# Designing a nanobody against a HalOD1 domain protein

The target was a HalOD1 output domain-containing protein from Natrinema, and the sequence used may be just one domain of it. The binder was a 126-residue nanobody (VHH). All structures and binding effects described here were computed, not measured.

Target sequence: MTKNENGRIHRFDSIADETPTEAVIRSHASLRDKQPIDLSPLADAIPCNALNALVNTGDEVTVTFTYEGTQTTVHGDGEIVIHEPA

Starting nanobody: QVQLVESGGGLVQAGGSLRLSCAASGRTSSINIIGWFRQAPGKEREIVGAIMLKYETFYYADSVRGRVTISRDYAQNTVYLQMNSLKPEDTAVYYCAADVSDDDDFANIRGGYDYWGQGTQVTVSS

In silico complex, binder last:
Amino acid sequence: MTKNENGRIHRFDSIADETPTEAVIRSHASLRDKQPIDLSPLADAIPCNALNALVNTGDEVTVTFTYEGTQTTVHGDGEIVIHEPA
Amino acid sequence: QVQLVESGGGLVQAGGSLRLSCAASGRTSSINIIGWFRQAPGKEREIVGAIMLKYETFYYADSVRGRVTISRDYAQNTVYLQMNSLKPEDTAVYYCAADVSDDDDFANIRGGYDYWGQGTQVTVSS
């Protein structure tokens, strides 16, 4: 359930041929108006192969980790949810 | 060798909350994943969620989406399962399990754990 009253929840969808890793990086870059090269390495937050493997095993999973100071949630259906603090 | 002890189970009314603990001892530095599982009478054991300790990455099954949170106390070598908005369907024996593989791909997060606790009963009444 998405709640608008928090005002700090950002939702993105994966695009065709994008890995979960690529979707996370693109979503954060877009949110922060940055290029991917300007973000911290995602591999420091979660091994990229592990993220891709966990998400690609099915639609019935959710993976949550901290990246760029935010809680980032990746759903098996391709949705990315970023909870931005302040 | 790793030993796991669950605690915190009990009887709770629907809509209530409960926090389970998984205390680890032994060669705890070798633990890669701590997983929480449950098994209701007449049903197969299913994953509830897991934490990849090295990266503090959390995995949750869709069946408990939005109602559970896993956390860790590094000083106590303890992992917690906080369960909120409990339903009668959550009634089960809950187990924690430890994977000690050196594998970073976590492909076996749903099963194949090396060590298991004895389980703690959670009963949710209506």
């Amino acid at each position: 359930m998405t709640k608008n009253e928090n005002g700090r929840i950002h939702r993105f969808d994966s695009i065709a041929d994008e890995t979960p890793t690529e979707a996370v990086i693109r979503s954060h870059a877009s949110l922060r108006d940055k290029q991917p090269i300007d973000l911290s390495p995602l591999a420091d937050a979660i091994p990229c192969n592990a993220l891709n493997a966990l998400v690609n095993t099915g639609d019935e999973v959710t993976v949550t980790f901290t990246y760029e100071g935010t809680q980032t949630t990746v759903h098996g259906d391709g949705e990315i949810v970023i909870h931005e603090p302040a | 060798q790793v030993q796991l002890v669950e605690s915190g189970g009990g009887l709770v009314q629907a809509g209530g909350s409960l926090r389970l603990s998984c205390a680890a001892s032994g060669r705890t530095s070798s633990i890669n994943i701590i997983g929480w599982f449950r098994q209701a009478p007449g049903k197969e054991r299913e994953i509830v969620g897991a934490i990849m300790l090295k990266y503090e990455t959390f995995y949750y099954a869709d069946s408990v989406r939005g109602r559970v949170t896993i956390s860790r106390d590094y000083a106590q070598n303890t992992v917690y399962l906080q369960m909120n908005s409990l339903k009668p369907e959550d009634t089960a024996v809950y187990y924690c399990a430890a994977d000690v593989s050196d594998d970073d791909d976590f492909a076996n997060i749903r099963g194949g754990y090396d060590y298991w606790g004895q389980g703690t009963q959670v009963t949710v009444s209506s």

Numbering runs sequentially along each chain, without an antibody numbering scheme. The site spanned a helical surface around target A50 and L54, the nearby residues I46 and P47, and a strand running from T62 to F65. The starting binder met it with CDR2, CDR3 and a few framework residues. Both chains have a T57, so watch which is meant.

Each mutant carried one change to the best design so far and was compared with that design.

## 1. Y55→E

Binder Y55, in CDR2, rested against target P47. With glutamate introduced here, binding was predicted to weaken, and the starting design was kept. The mutant could not be placed reliably on the target. Aromatic rings stack well on proline, and a flexible, charged side chain was probably a poor substitute.

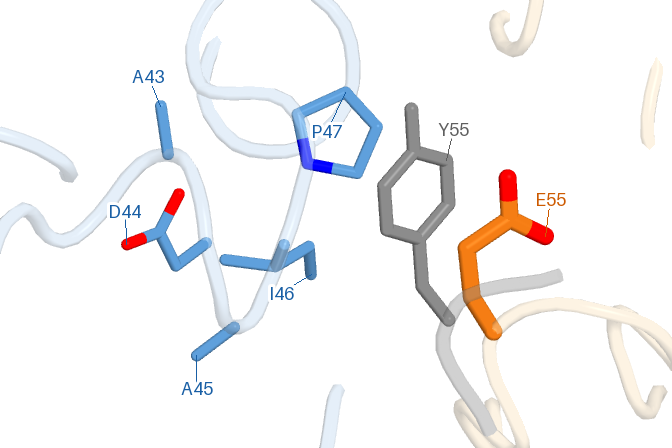
Y55→E near target A45, I46 and P47, with the old side chain gray, the new one orange and target residues blue. Dashes in these pictures mark polar contacts in a single prediction; the text follows the consensus of the predictions, so the two can differ.

## 2. Y55→W

The same tyrosine, with its contact to target P47, became tryptophan. This mutant gave a predicted gain in affinity and became the best design so far. W55 lay against target A45 and I46 as well as P47. Its larger ring system probably covered more of this nonpolar patch.

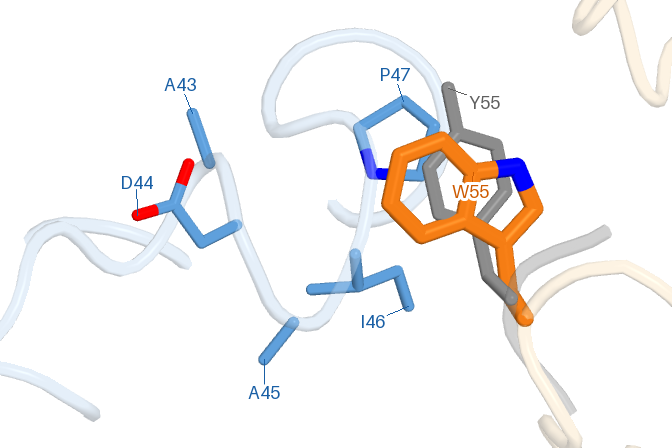
Y55→W beside target A45, I46 and P47.

## 3. I109→D

Binder I109, in CDR3, packed against target L54. The I109→D mutant lost a great deal of predicted affinity and was discarded. No dependable binding pose emerged. Burying a carboxylate against leucine means stripping away its water without offering a polar partner, which likely contributed.

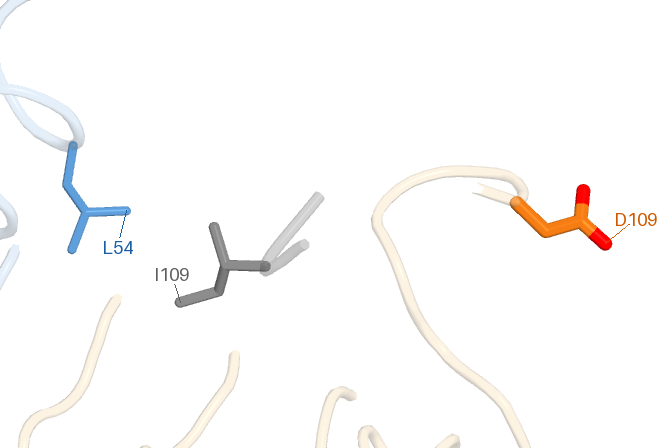
I109→D with target L54.

## 4. M52→L

Binder M52, in CDR2, also leaned on target L54. When leucine took its place, binding was predicted to improve, and the change was carried forward alongside W55.

L52 still touched target L54. Binder Y59 gained a hydrogen bond to target T57, binder R110 shifted its hydrogen bond to that threonine's backbone, and binder Y60 stopped packing against target T62. The shorter, branched leucine may have let its neighbors settle more favorably.

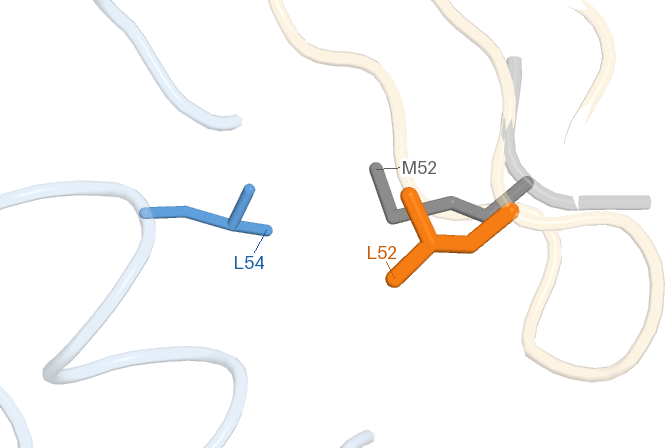
M52→L next to target L54.

## 5. F106→I

Binder F106, in CDR3, covered target A50 and L54. Isoleucine here brought a large predicted loss of affinity, so phenylalanine stayed.

I106 reached only target L54. Binder L52 lost its contact with that leucine, and the hydrogen bonds from binder Y59 and R110 to target T57 disappeared. R110 gained a salt bridge with target D59, apparently too little compensation. The broad ring seems to have spanned the helix and steadied the surrounding contacts.

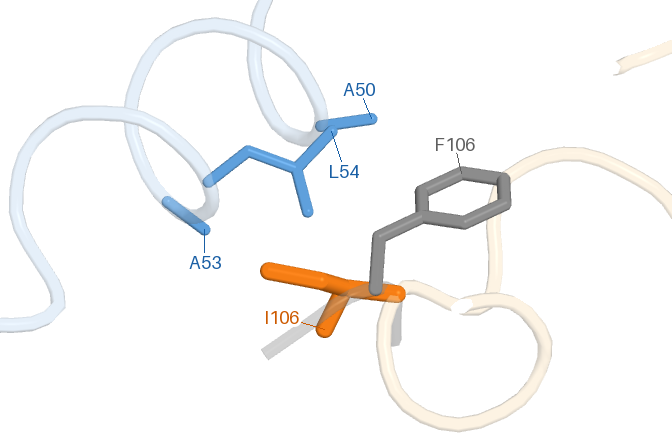
F106→I facing target A50, A53 and L54.

## 6. I109→L

Binder I109, which sat against target L54, was exchanged for its isomer. The I109→L mutant was predicted to bind far more weakly and was dropped.

L109 still met target L54, but binder L52 and F106 no longer did. Binder Y59 lost its hydrogen bond to target T57, while binder Y60 regained packing on target T62. Moving a single branch point may have disturbed a closely fitted cluster.

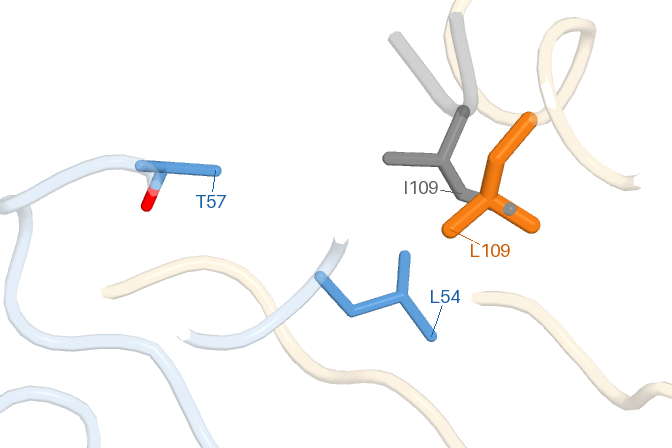
I109→L near target L54 and T57.

## 7. D104→Y

Binder D104, in CDR3, only grazed target N49. With tyrosine introduced, binding was predicted to improve greatly, and this mutant became the best design so far.

Y104 made no consistent contact with the target, so the contacts do not explain the gain. The change removed one charge from a run of aspartates, which might have steadied the loop or eased repulsion from the acidic target.

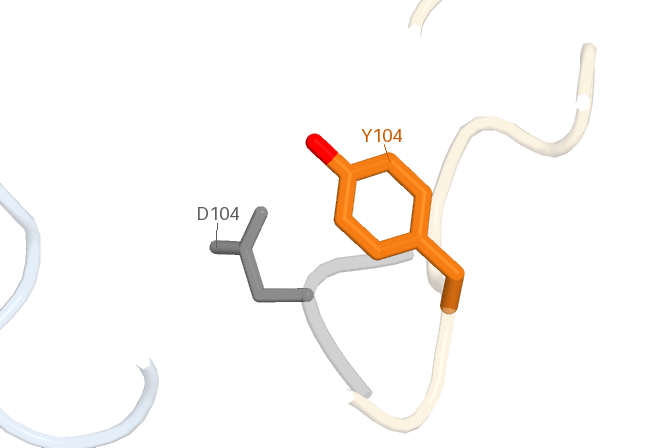
Close-up of D104→Y, with no target residue near enough to be drawn.

## 8. L52→M

Binder L52, in contact with target L54, was returned to methionine, now with Y104 present. The reversal produced a large predicted loss of affinity, and leucine was retained. M52 still touched target L54, so the contacts alone do not account for the drop. Both comparisons at this position favored leucine, perhaps for its more compact, less flexible shape.

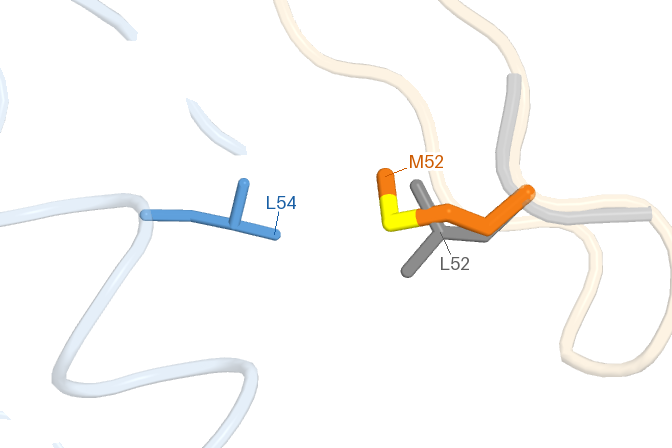
L52→M beside target L54.

## 9. A107→D

Binder A107, in CDR3, lightly brushed target A53 and T57. The A107→D mutant lost predicted affinity and was set aside. Aspartate made the same faint contacts, which left the cause unclear. An extra negative charge at the rim of a nonpolar patch may have been costly.

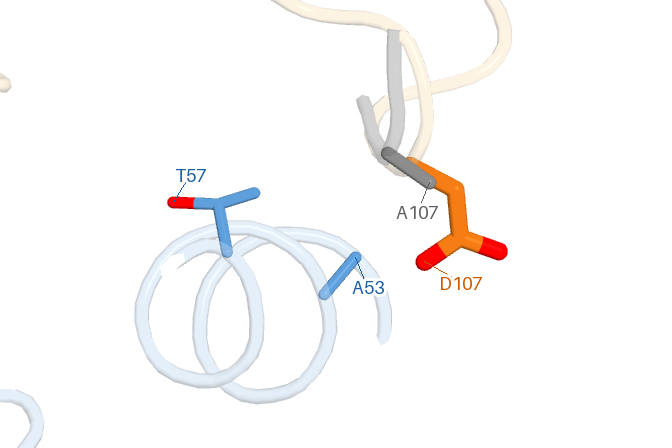
A107→D near target A53 and T57.

## 10. E56→D

Binder E56, in CDR2, made only glancing contact with target T64 and F65. When it was shortened to aspartate, binding was predicted to stay about the same, and E56 was kept. D56 was just as peripheral. With the charge preserved and little packing at stake, length probably mattered little.

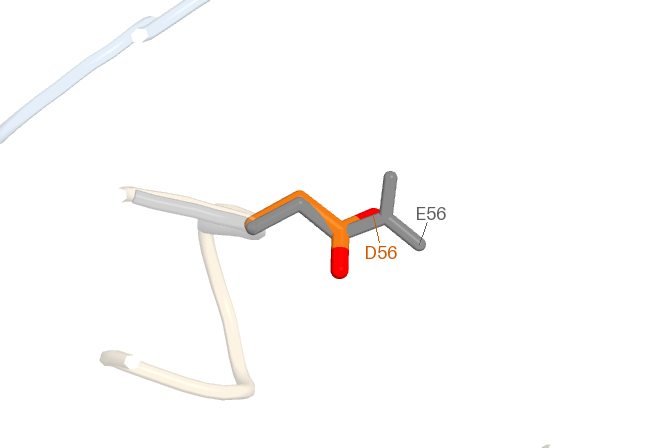
Close-up of E56→D, with no target residue within drawing range.

## 11. Y59→H

Binder Y59, in CDR2, packed against target L54 and V61 and hydrogen-bonded to target T57. Histidine led to a steep predicted loss of affinity and was not adopted. The mutant's position on the target was uncertain. Although histidine is aromatic, it was probably too small and polar to bridge the two hydrophobic residues.

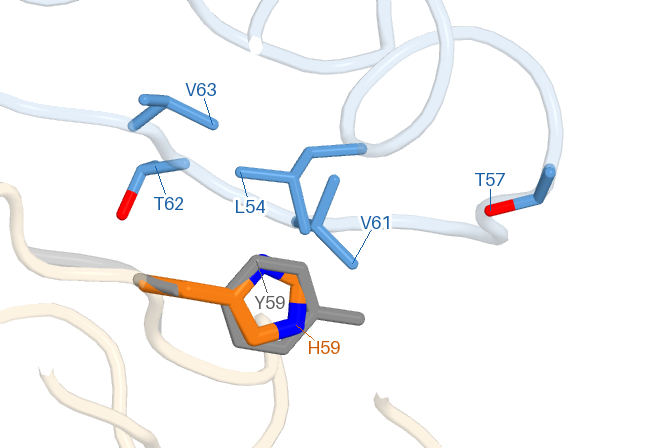
Y59→H among target L54, T57 and V61.

## 12. W55→F

Binder W55 lay across target I46 and P47 in the best design so far. The W55→F mutant was predicted to lose affinity, so tryptophan remained. F55 held on to P47 but missed I46, much like the original tyrosine. This supported the idea that the second ring supplied useful reach.

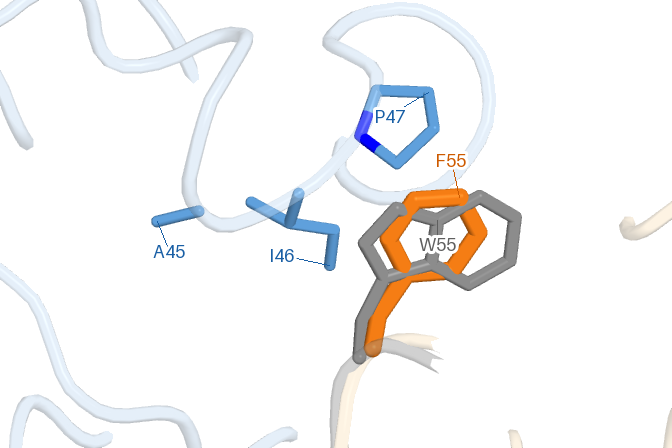
W55→F alongside target A45, I46 and P47.

## 13. Y59→N

Binder Y59, which linked target L54, V61 and T57, was changed to asparagine. With this change, binding was predicted to weaken sharply, and tyrosine stayed. No trustworthy pose was found. Asparagine can form hydrogen bonds, but it likely lacked the length and nonpolar surface needed here.

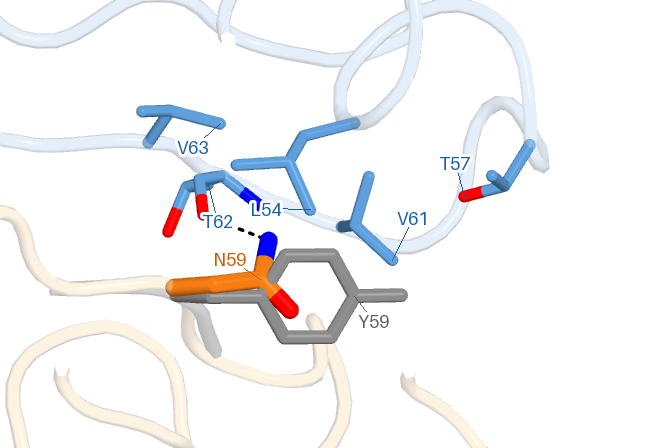
Y59→N near target L54, T57 and V61.

## 14. I109→L

Binder I109, still packed on target L54, was replaced by leucine again, this time with Y104 present. The result was a large predicted loss of affinity, and isoleucine was kept.

L109 touched target L54, while binder R110 lost its hydrogen bond to the backbone of target T57. The disrupted contacts differed from those in mutant 6, but both results suggested that side-chain shape mattered here.

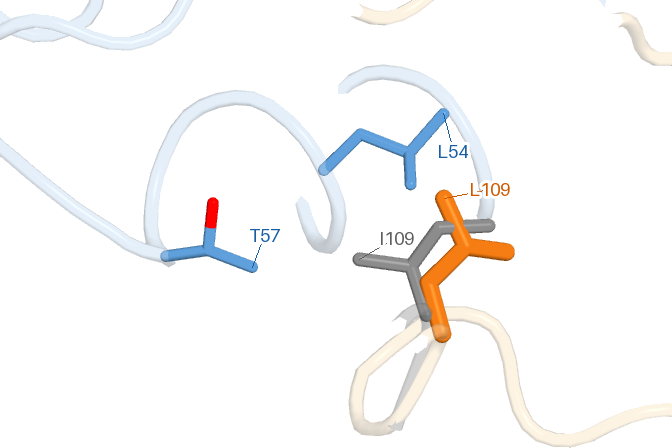
I109→L beside target L54 and T57.

## 15. I109→T

Threonine was next to replace binder I109 against target L54. The I109→T mutant lost much of its predicted affinity and was discarded. Its binding pose could not be established with confidence. Threonine shares isoleucine's β-branching but is smaller and polar, so this position apparently needed hydrophobic bulk as well as shape.

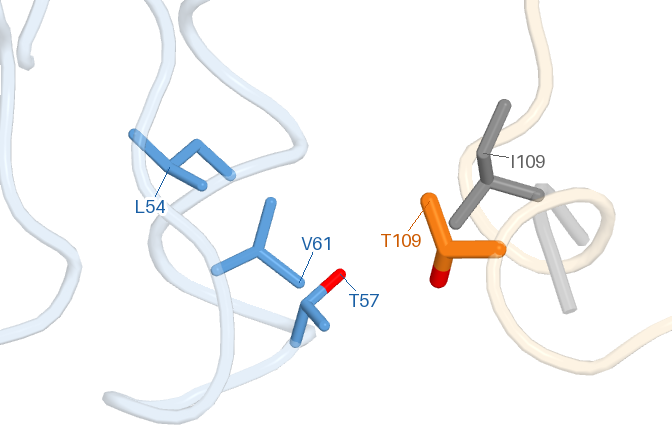
I109→T with target L54, T57 and V61.

## 16. W55→R

Binder W55, covering target I46 and P47, became arginine. With that change, binding was predicted to be far weaker, and W55 was retained. The model gave no reliable arrangement for the complex. Target D44 was nearby, yet neither charge had helped at this position, suggesting that broad aromatic packing was what counted.

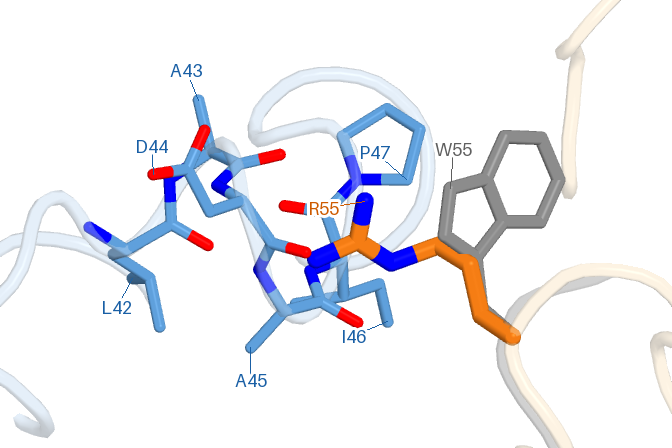
W55→R near target D44, A45, I46 and P47.

## 17. Y59→W

Binder Y59, with its packing on target L54 and V61 and its hydrogen bond to target T57, was enlarged to tryptophan. Predicted affinity came out roughly level, so tyrosine stayed.

W59 preserved all those interactions and added a hydrogen bond to the backbone of target L54. Either large aromatic seemed able to fill the role, and the extra bond brought no evident net benefit.

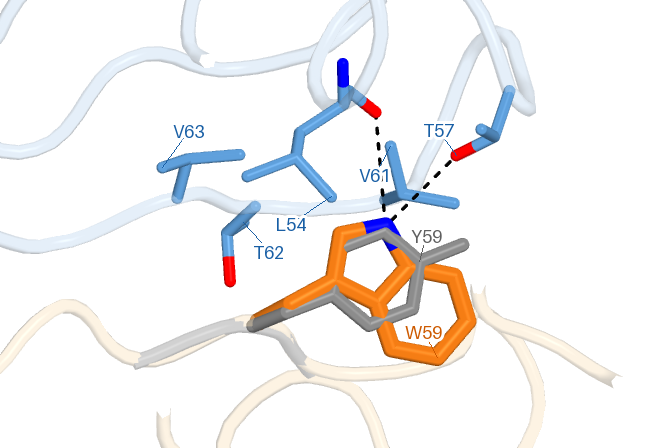
Y59→W among target L54, T57 and V61.

## 18. F58→N

Binder F58, in CDR2, formed a backbone-to-backbone hydrogen bond with target T64. The F58→N mutant lost predicted affinity and was not kept. The bond survived, so the contacts do not explain the loss. Phenylalanine favors strand conformations more than asparagine does and may have helped hold this segment in shape.

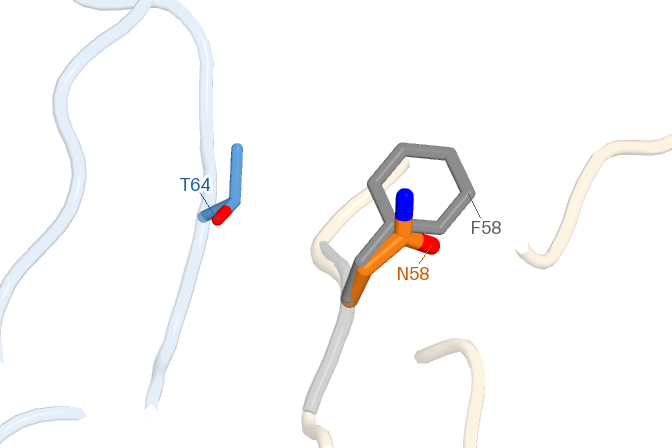
F58→N next to target T64.

## The best design

The best design overall was mutant 7, which combined Y55→W, M52→L and D104→Y. It was predicted to bind far better than the starting nanobody, and its interface was modelled with confidence.

Final nanobody: QVQLVESGGGLVQAGGSLRLSCAASGRTSSINIIGWFRQAPGKEREIVGAILLKWETFYYADSVRGRVTISRDYAQNTVYLQMNSLKPEDTAVYYCAADVSDDYDFANIRGGYDYWGQGTQVTVSS

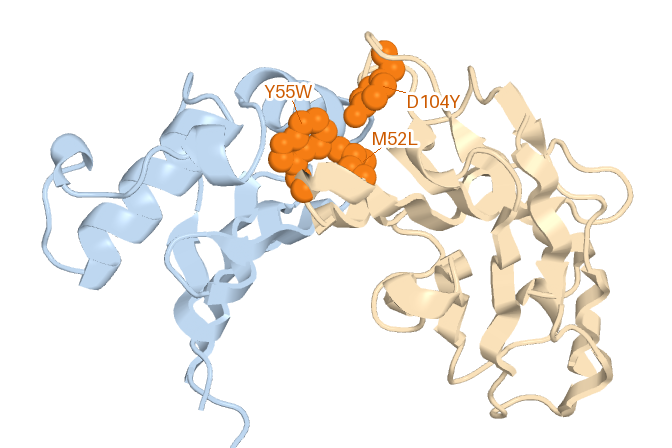
The final complex, with the target pale blue, the binder pale orange and side chains that differ from the start as orange spheres.

## What this target wants from a binder

The predictions favored a closely fitted hydrophobic cluster around target L54: leucine at binder position 52, phenylalanine at 106, isoleucine at 109, and tyrosine or tryptophan at 59. Binder Y59 and R110 added hydrogen bonds to target T57. At the second nonpolar patch, target I46 and P47, tryptophan was the favored residue at binder position 55, while binder T57 packed against target I46 and F65.

Backbone hydrogen bonds from binder F58, Y60 and D62 to target T64, T62 and E60 aligned the two chains, and binder R65 hydrogen-bonded to target H75. Of these binder positions only 58 was varied, and phenylalanine was preferred over asparagine. At the periphery, tyrosine was strongly favored over aspartate at 104, for uncertain reasons, while 56 accepted either acidic residue.

The predictions argued against charge at binder position 55, aspartate at 107, and small polar residues at 59 or 109. They also warned against assuming that hydrophobic side chains are interchangeable around target L54, where even swapping isoleucine for leucine carried a large predicted cost.